# Nanobody variants against a stress-response A/B barrel domain-containing protein

Target sequence: MIRHILLIKFKDSSPASEINKLKGLFESMPEKVEGVQSVEWGINDSPEGKNKDYTHSVLMTFKDEVGRQNYLPHVEHDALKEVFRPLLEDIVVFDYTF

Starting nanobody (VHH): QVQLQESGGGLVQPGGSLRLSCAASGFTDENSQDSWVRQAPGEGREWVSSIPLRDGSTYYADSVKGRFTIARDNVKNTLYLLMDSLKSDDTAVYYCARYVYSASTIDDDMIWGQGTQVTVSS

A model of the two together, with the target as the first chain:
């Protein structure tokens, strides 16, 4: 299986309604894209203050490399990026196989 | 700047073979991967095959596994798709694409060629 982890810093100007739209798009991926096994959306609540202004996370799990390869050029991924890109100030992406 | 140009498409009978080529110009990063993606009329894009440049592993959609072979010539900077045992369901425009990963940027690029038509009909 493959873990795809996003730590997200949104622009201060990003509307909450658009961030909620993005959440819905991410959470719909297991239903829409073969090989996407699960998605989890998180908001930082660590009391340590070490999140470096990354406030949100996405934890996506692919079944295998075929699932990840199918996702990358998928039209649903493109549609998600169209909503995501204008909202985004910075991102950390970290993938690993387990 | 990377540019991709496909060639080798055409009309072929069921059971036939074709070799598609994708000439790439521009810089190649080891964090890149090359893919073939196809689109039949009135349908969404379907991923066909990929080859990450880092390790050269090959991946195939179930619909083409055992019939198609992806290969890359790093000297010529050219991607290939060898298609055998072609079926009418393989009729589509075939695109090569390059995905460049960057862990430090928010603008991951999927760079697409213009496509080459493959038509399988009796």
């Amino acid at each position: 299986m493959i873990r795809h982890i996003l730590l997200i810093k949104f622009k201060d100007s990003s509307p909450a309604s658009e961030i909620n739209k993005l959440k819905g798009l991410f959470e719909s991926m297991p239903e829409k894209v073969e090989g996407v096994q699960s998605v989890e959306w998180g908001i930082n609540d660590s009391p340590e203050g070490k999140n470096k202004d990354y406030t949100h996370s996405v934890l996506m799990t692919f079944k295998d490399e075929v699932g990840r390869q199918n996702y990358l050029p998928h039209v649903e991924h493109d549609a998600l990026k169209e909503v995501f890109r204008p909202l985004l100030e910075d991102i950390v992406v970290f993938d690993y196989t387990f | 700047q990377v540019q991709l140009q496909e060639s080798g498409g055409g009309l072929v009978q069921p059971g036939g073979s074709l070799r598609l080529s994708c000439a790439a110009s521009g810089f190649t990063d080891e964090n890149s991967q090359d893919s073939w993606v196809r689109q039949a009329p009135g349908e969404g894009r379907e991923w066909v095959s990929s080859i990450p440049l880092r390790d050269g592993s090959t991946y195939y959609a179930d619909s083409v596994k055992g019939r198609f072979t992806i290969a890359r010539d790093n000297v010529k900077n050219t991607l290939y798709l060898l298609m055998d045992s072609l079926k009418s369901d393989d009729t589509a425009v075939y695109y090569c694409a390059r995905y460049v990963y960057s862990a430090s940027t928010i603008d991951d690029d999927m760079i697409w060629g213009q496509g080459t038509q493959v038509t399988v009909s009796s």

The site is mostly helical, running from target E65 to R85, with L88 and I91 alongside. The binder's CDR1 and CDR2 meet target Q69, its framework surrounds target P73, and CDR3 reaches target L72, R85, L88 and I91.

All structures and binding outcomes here are computed predictions, not measurements. Numbering is sequential along each chain rather than by an antibody scheme. Mutations are always in the binder and are made on the reference, the best design so far.

## 1. S32D, D108G

Neither S32 in CDR1 nor D108 in CDR3 touches the target steadily. With both mutations included, the binder is predicted to outbind the start, and it becomes the reference.

The G108 backbone hydrogen-bonds to target K81 and R85. Binder D109 gains a salt bridge to R85, and binder R45 a hydrogen bond to the target P73 backbone. D32 makes no lasting contact, so glycine may be helping the loop settle, though its effect is not isolated.

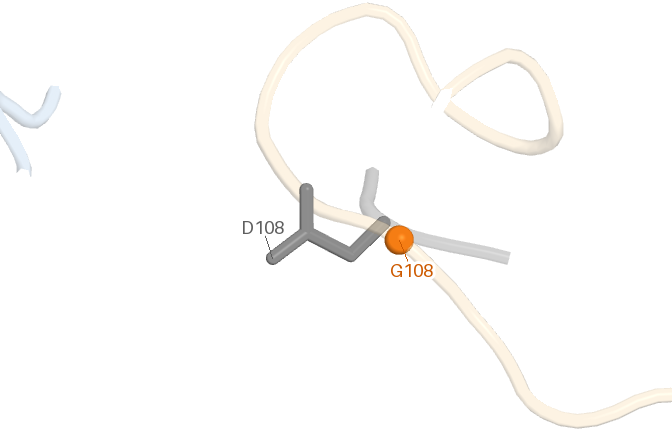
D108G, old side chain gray and new orange, with no target residue (otherwise blue) close enough to draw. Here and below, any dashes link polar atoms that lie close in one sampled model; a bond that most other predictions lack is treated as absent in the text.

## 2. D29S, Q33S, S50A, P52L

Binder Q33 (CDR1) and S50 (CDR2) hydrogen-bond to target Q69, P52 grazes it, and D29 has no steady contact. Flag on this set: a predicted affinity gain, making it the reference.

S33 keeps the hydrogen bond, A50 only rests against Q69, L52 brushes target E65 and Q69, and S29 stays free. These contacts do not readily explain the gain.

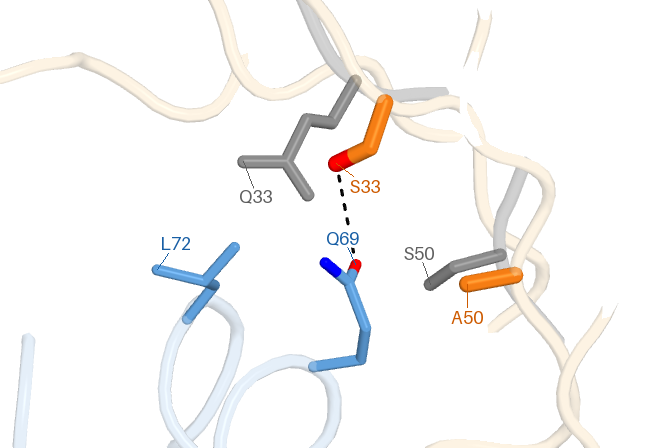
Q33S and S50A beside target Q69 and L72.

## 3. S33M, Y99I, I106W, D109E

Binder S33 bonds to target Q69. In CDR3, Y99 lies against target L72, I106 against L88 and I91, and D109 pairs with K81 and R85. With these mutations in place, modelled binding is far worse.

No reliable pose emerges. Methionine and tryptophan may be too bulky here, but the cause is unresolved.

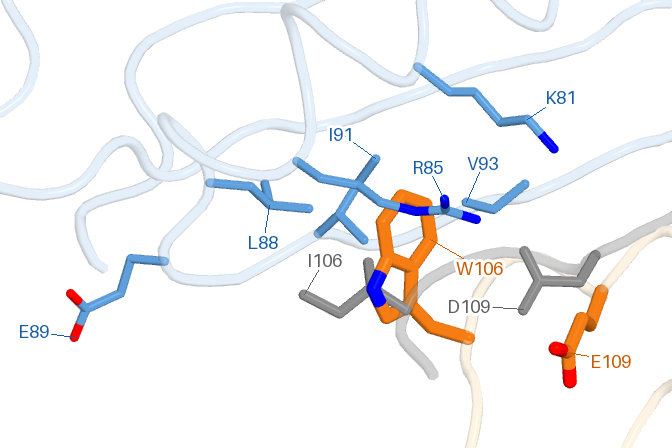
I106W and D109E near target K81, R85, L88 and I91.

## 4. D32S, S33Q, L52P, G108D

Binder D32 is free, S33 bonds to target Q69, L52 brushes E65 and Q69, and the G108 backbone bonds to K81 and R85. Carrying these reversions, the binder is expected to fall far below the reference.

Q33 still bonds to Q69, but D108 only grazes R85, and binder D109 loses its R85 salt bridge. A loosened CDR3 plausibly contributes.

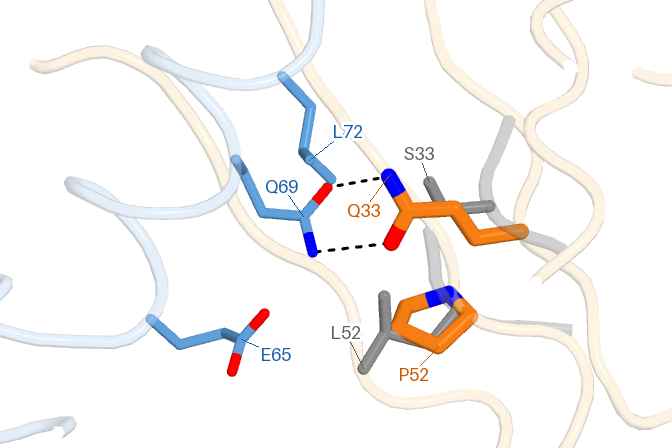
S33Q and L52P with target E65, Q69 and L72.

## 5. S33E, Y59D

Binder S33 bonds to target Q69, and Y59 in CDR2 rests on target E65 and V66. Flag on this pair: a large predicted affinity loss.

The binder cannot be placed with confidence. Losing the aromatic ring and adding negative charge near E65 could both hurt.

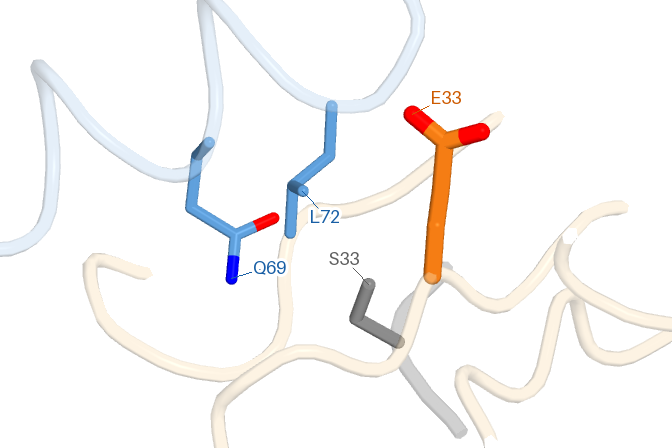
S33E beside target Q69 and L72.

## 6. Y59R, D107N

Binder Y59 covers target E65 and V66, while D107 in CDR3 forms a salt bridge with target R85. With both replaced, the binder is computed to bind far worse.

The new contacts are uncertain. Asparagine lacks the charge that complements R85, and arginine may substitute poorly for a ring.

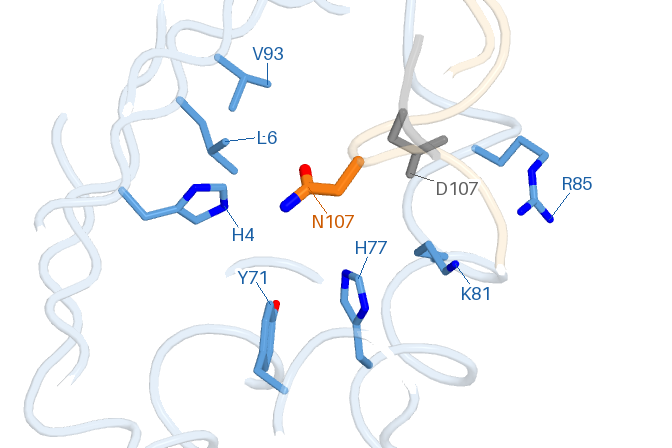
D107N amid target residues including H77, K81 and R85.

## 7. S33P, L52D, A103P, T105D

Binder S33 bonds to target Q69 and L52 skims E65 and Q69, while A103 and T105 in CDR3 lack steady contacts. As long as this set is included, the binder is predicted to trail the reference badly.

None of the new residues engages the target, although binder Y99 picks up target H77. The missing Q69 bond or proline-stiffened loops may be responsible.

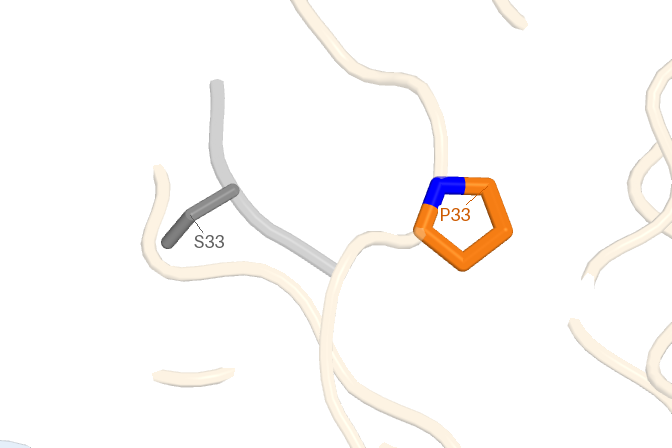
S33P, with the old binder laid onto the new pose and no target residue close enough to draw.

## 8. Y59R, I106V

Binder Y59 sits against target E65 and V66, and I106 against target L88 and I91. Flag on these mutations: a steep drop in predicted affinity.

There is no dependable pose. Valine may reach the hydrophobic patch less well. Y59R, shared with variant 6, is also suspect but is not tested alone.

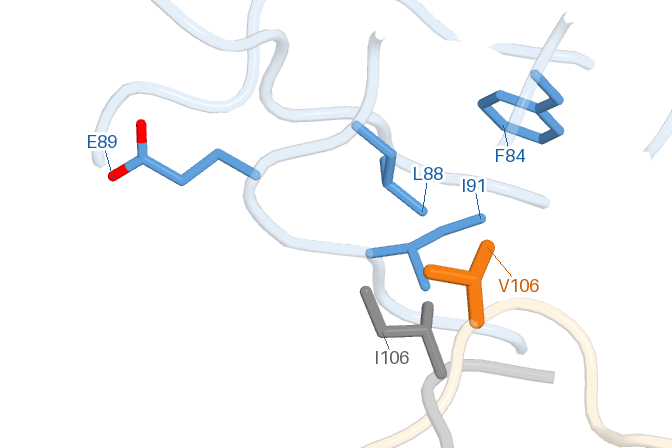
I106V near target F84, L88 and I91.

## 9. D107R, G108Y

Binder D107 pairs with target R85, and the G108 backbone bonds to target K81 and R85. With these mutations in place, modelled binding is worse.

R107 lies against the likewise positive R85, Y108 only grazes it, and binder I106 leaves target L88 and I91. Repulsion and added bulk probably displace the loop.

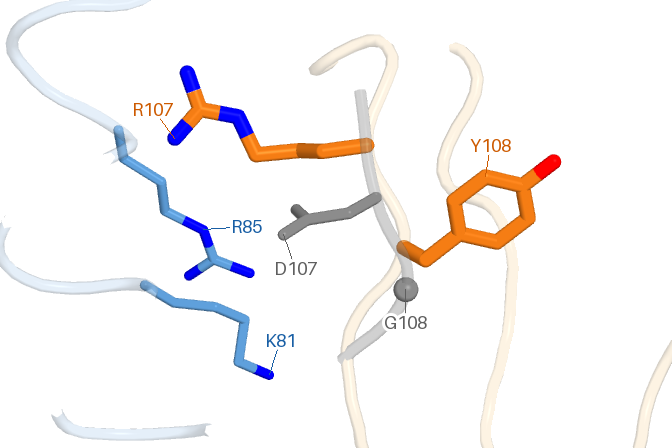
D107R and G108Y with target K81 and R85.

## 10. D107Q, G108D, D109Y, M110V

Binder residues 107–109 hold target K81 and R85, while M110 rests on target L72 and P73. With this stretch rewritten, the binder is expected to underperform the reference by a wide margin.

Q107 hydrogen-bonds to R85, but the other new residues make only glancing contacts, and binder W47 loses P73. The cost likely combines lost charge pairing with poorer packing.

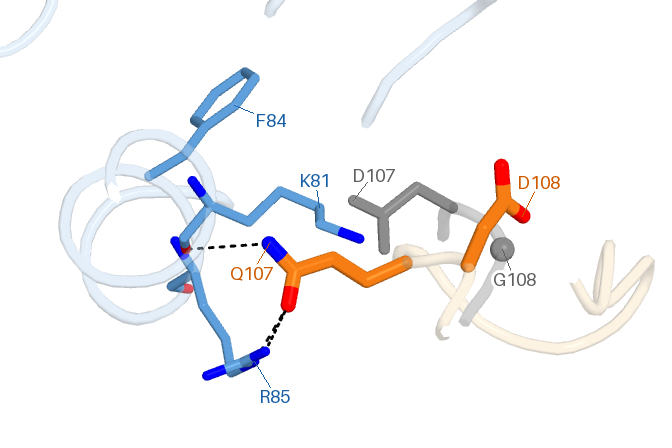
D107Q and G108D near target K81, F84 and R85.

## 11. D107Y, M110Y

Binder D107 pairs with target R85, and M110 covers target L72 and P73. Flag on the two tyrosines: a large computed affinity loss.

Y107 bonds to target H77 and touches K81 and I91, while Y110 keeps the methionine's partners. However, binder S33 loses its Q69 bond, G108 loses its K81 bond, and D109 approaches the like-charged target D78. The rings may push the polar contacts out of register.

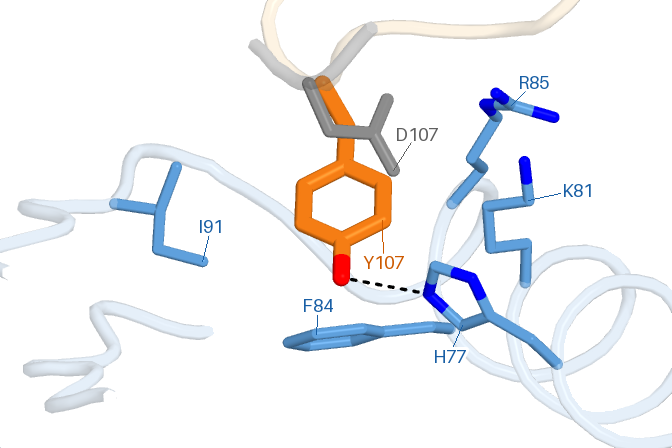
D107Y among target H77, K81, R85 and I91.

## 12. Y59W, D107F

Binder Y59 lies on target E65 and V66, and D107 pairs with target R85. With both mutations in place, the binder is predicted to bind worse.

W59 keeps the same partners. F107 nestles against target K81, F84, R85 and L88, but the salt bridge goes, as does binder G108's bond to R85. Extra packing apparently does not replace these polar contacts.

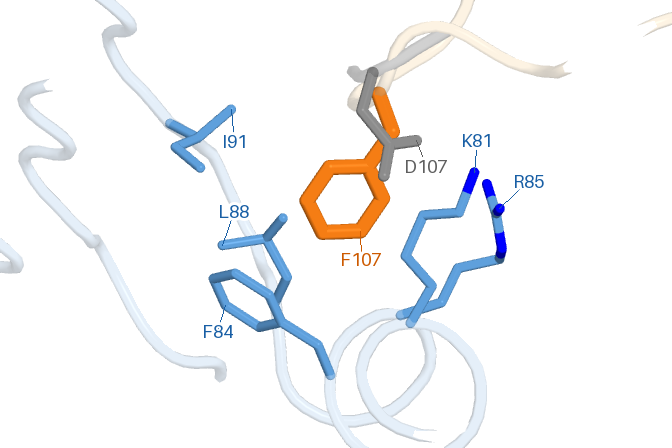
D107F among target K81, F84, R85 and L88.

## 13. S33P, S102G

Binder S33 bonds to target Q69, whereas S102 in CDR3 has no steady partner. Carrying this pair, the binder is expected to underperform the reference.

Neither new residue holds the target. Binder I106 gains target D90, and G108 loses its bond to target K81. Removing the S33 hydroxyl is one plausible cause.

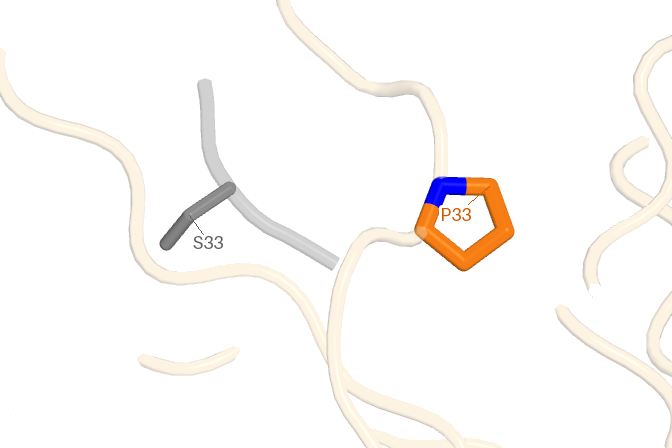
S33P, with the old binder overlaid on the new pose and no target residue within drawing range.

## 14. S33P, L53W

Binder S33 bonds to target Q69, and L53 in CDR2 makes no lasting contact. Flag on this combination: a predicted affinity loss.

P33 touches Q69 without a hydrogen bond, W53 stays free, and binder I106 loses target I91. As in variants 7 and 13, proline's inability to donate a hydrogen bond may matter.

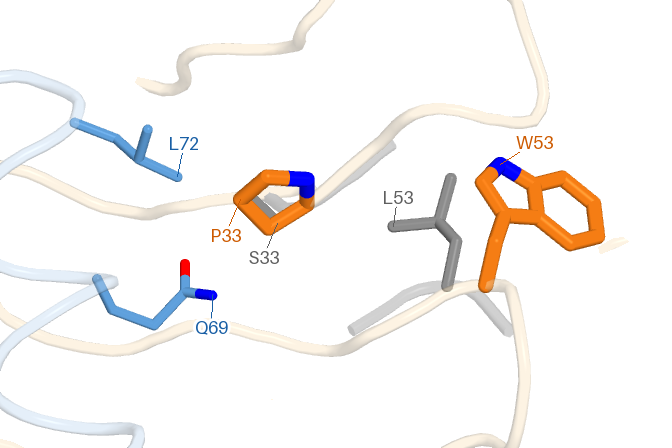
S33P and L53W with target Q69 and L72.

## 15. S29D, A50S

Binder S29 in CDR1 has no steady contact, and A50 rests against target Q69. With both starting residues restored, modelled binding is better, and this variant becomes the reference.

S50 adds a hydrogen bond to Q69 while keeping its packing. D29 stays free, and binder I106 loses target I91. The hydroxyl is the likelier source of the gain, though the mutations are not separated.

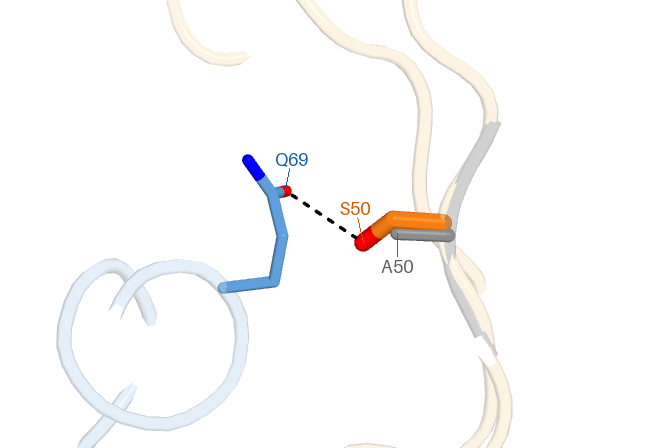
A50S beside target Q69.

## 16. S50I, D107K

Binder S50 bonds to target Q69, and D107 now pairs with both target K81 and R85. With these mutations included, the binder is predicted to fall far short of the reference.

Its placement is uncertain. Isoleucine removes the hydroxyl and may crowd Q69, while lysine probably repels K81 and R85.

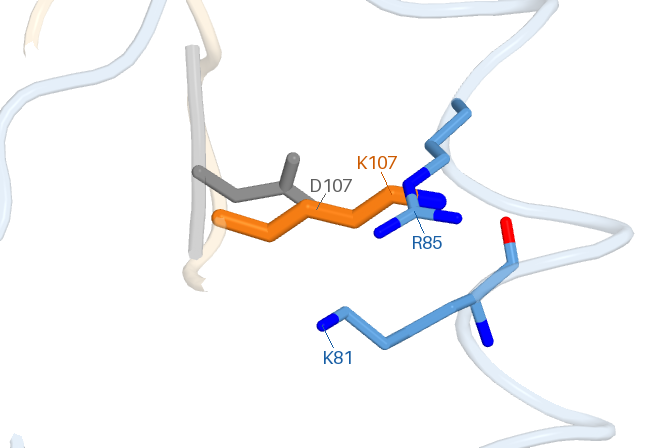
D107K near target K81 and R85, with the variant laid onto the earlier design's pose.

## Overall best design

Variant 15 ranks best: QVQLQESGGGLVQPGGSLRLSCAASGFTDENDSDSWVRQAPGEGREWVSSILLRDGSTYYADSVKGRFTIARDNVKNTLYLLMDSLKSDDTAVYYCARYVYSASTIDGDMIWGQGTQVTVSS

It differs from the start by S32D, Q33S, P52L and D108G. It is predicted to bind far better, with a confidently modelled interface.

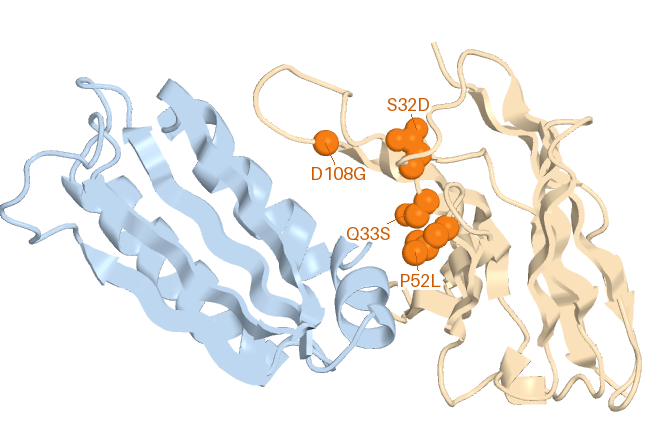
The final complex, target pale blue and binder pale orange, with side chains that differ from the start as orange spheres.

## What the target wants

The predictions favor an acidic, compact CDR3 against target K81 and R85, with aspartates at binder 107 and 109 flanking a glycine that bonds through its backbone. At target Q69, they favor small hydrogen-bonding side chains, with serine at binder 33 and 50.

Aromatic and hydrophobic residues supply the packing: binder Y59 on target E65 and V66, Y99 and M110 on target L72, and I106 on target L88. Framework V37, W47 and W112 surround target P73, and R45 pairs with target D78, though none of these four is varied.

The predictions disfavor variants with a neutral or positive residue at binder 107, a side chain at 108, proline or longer residues at 33, or charge at 59. Every variant combines mutations, so these single-position preferences remain inferences.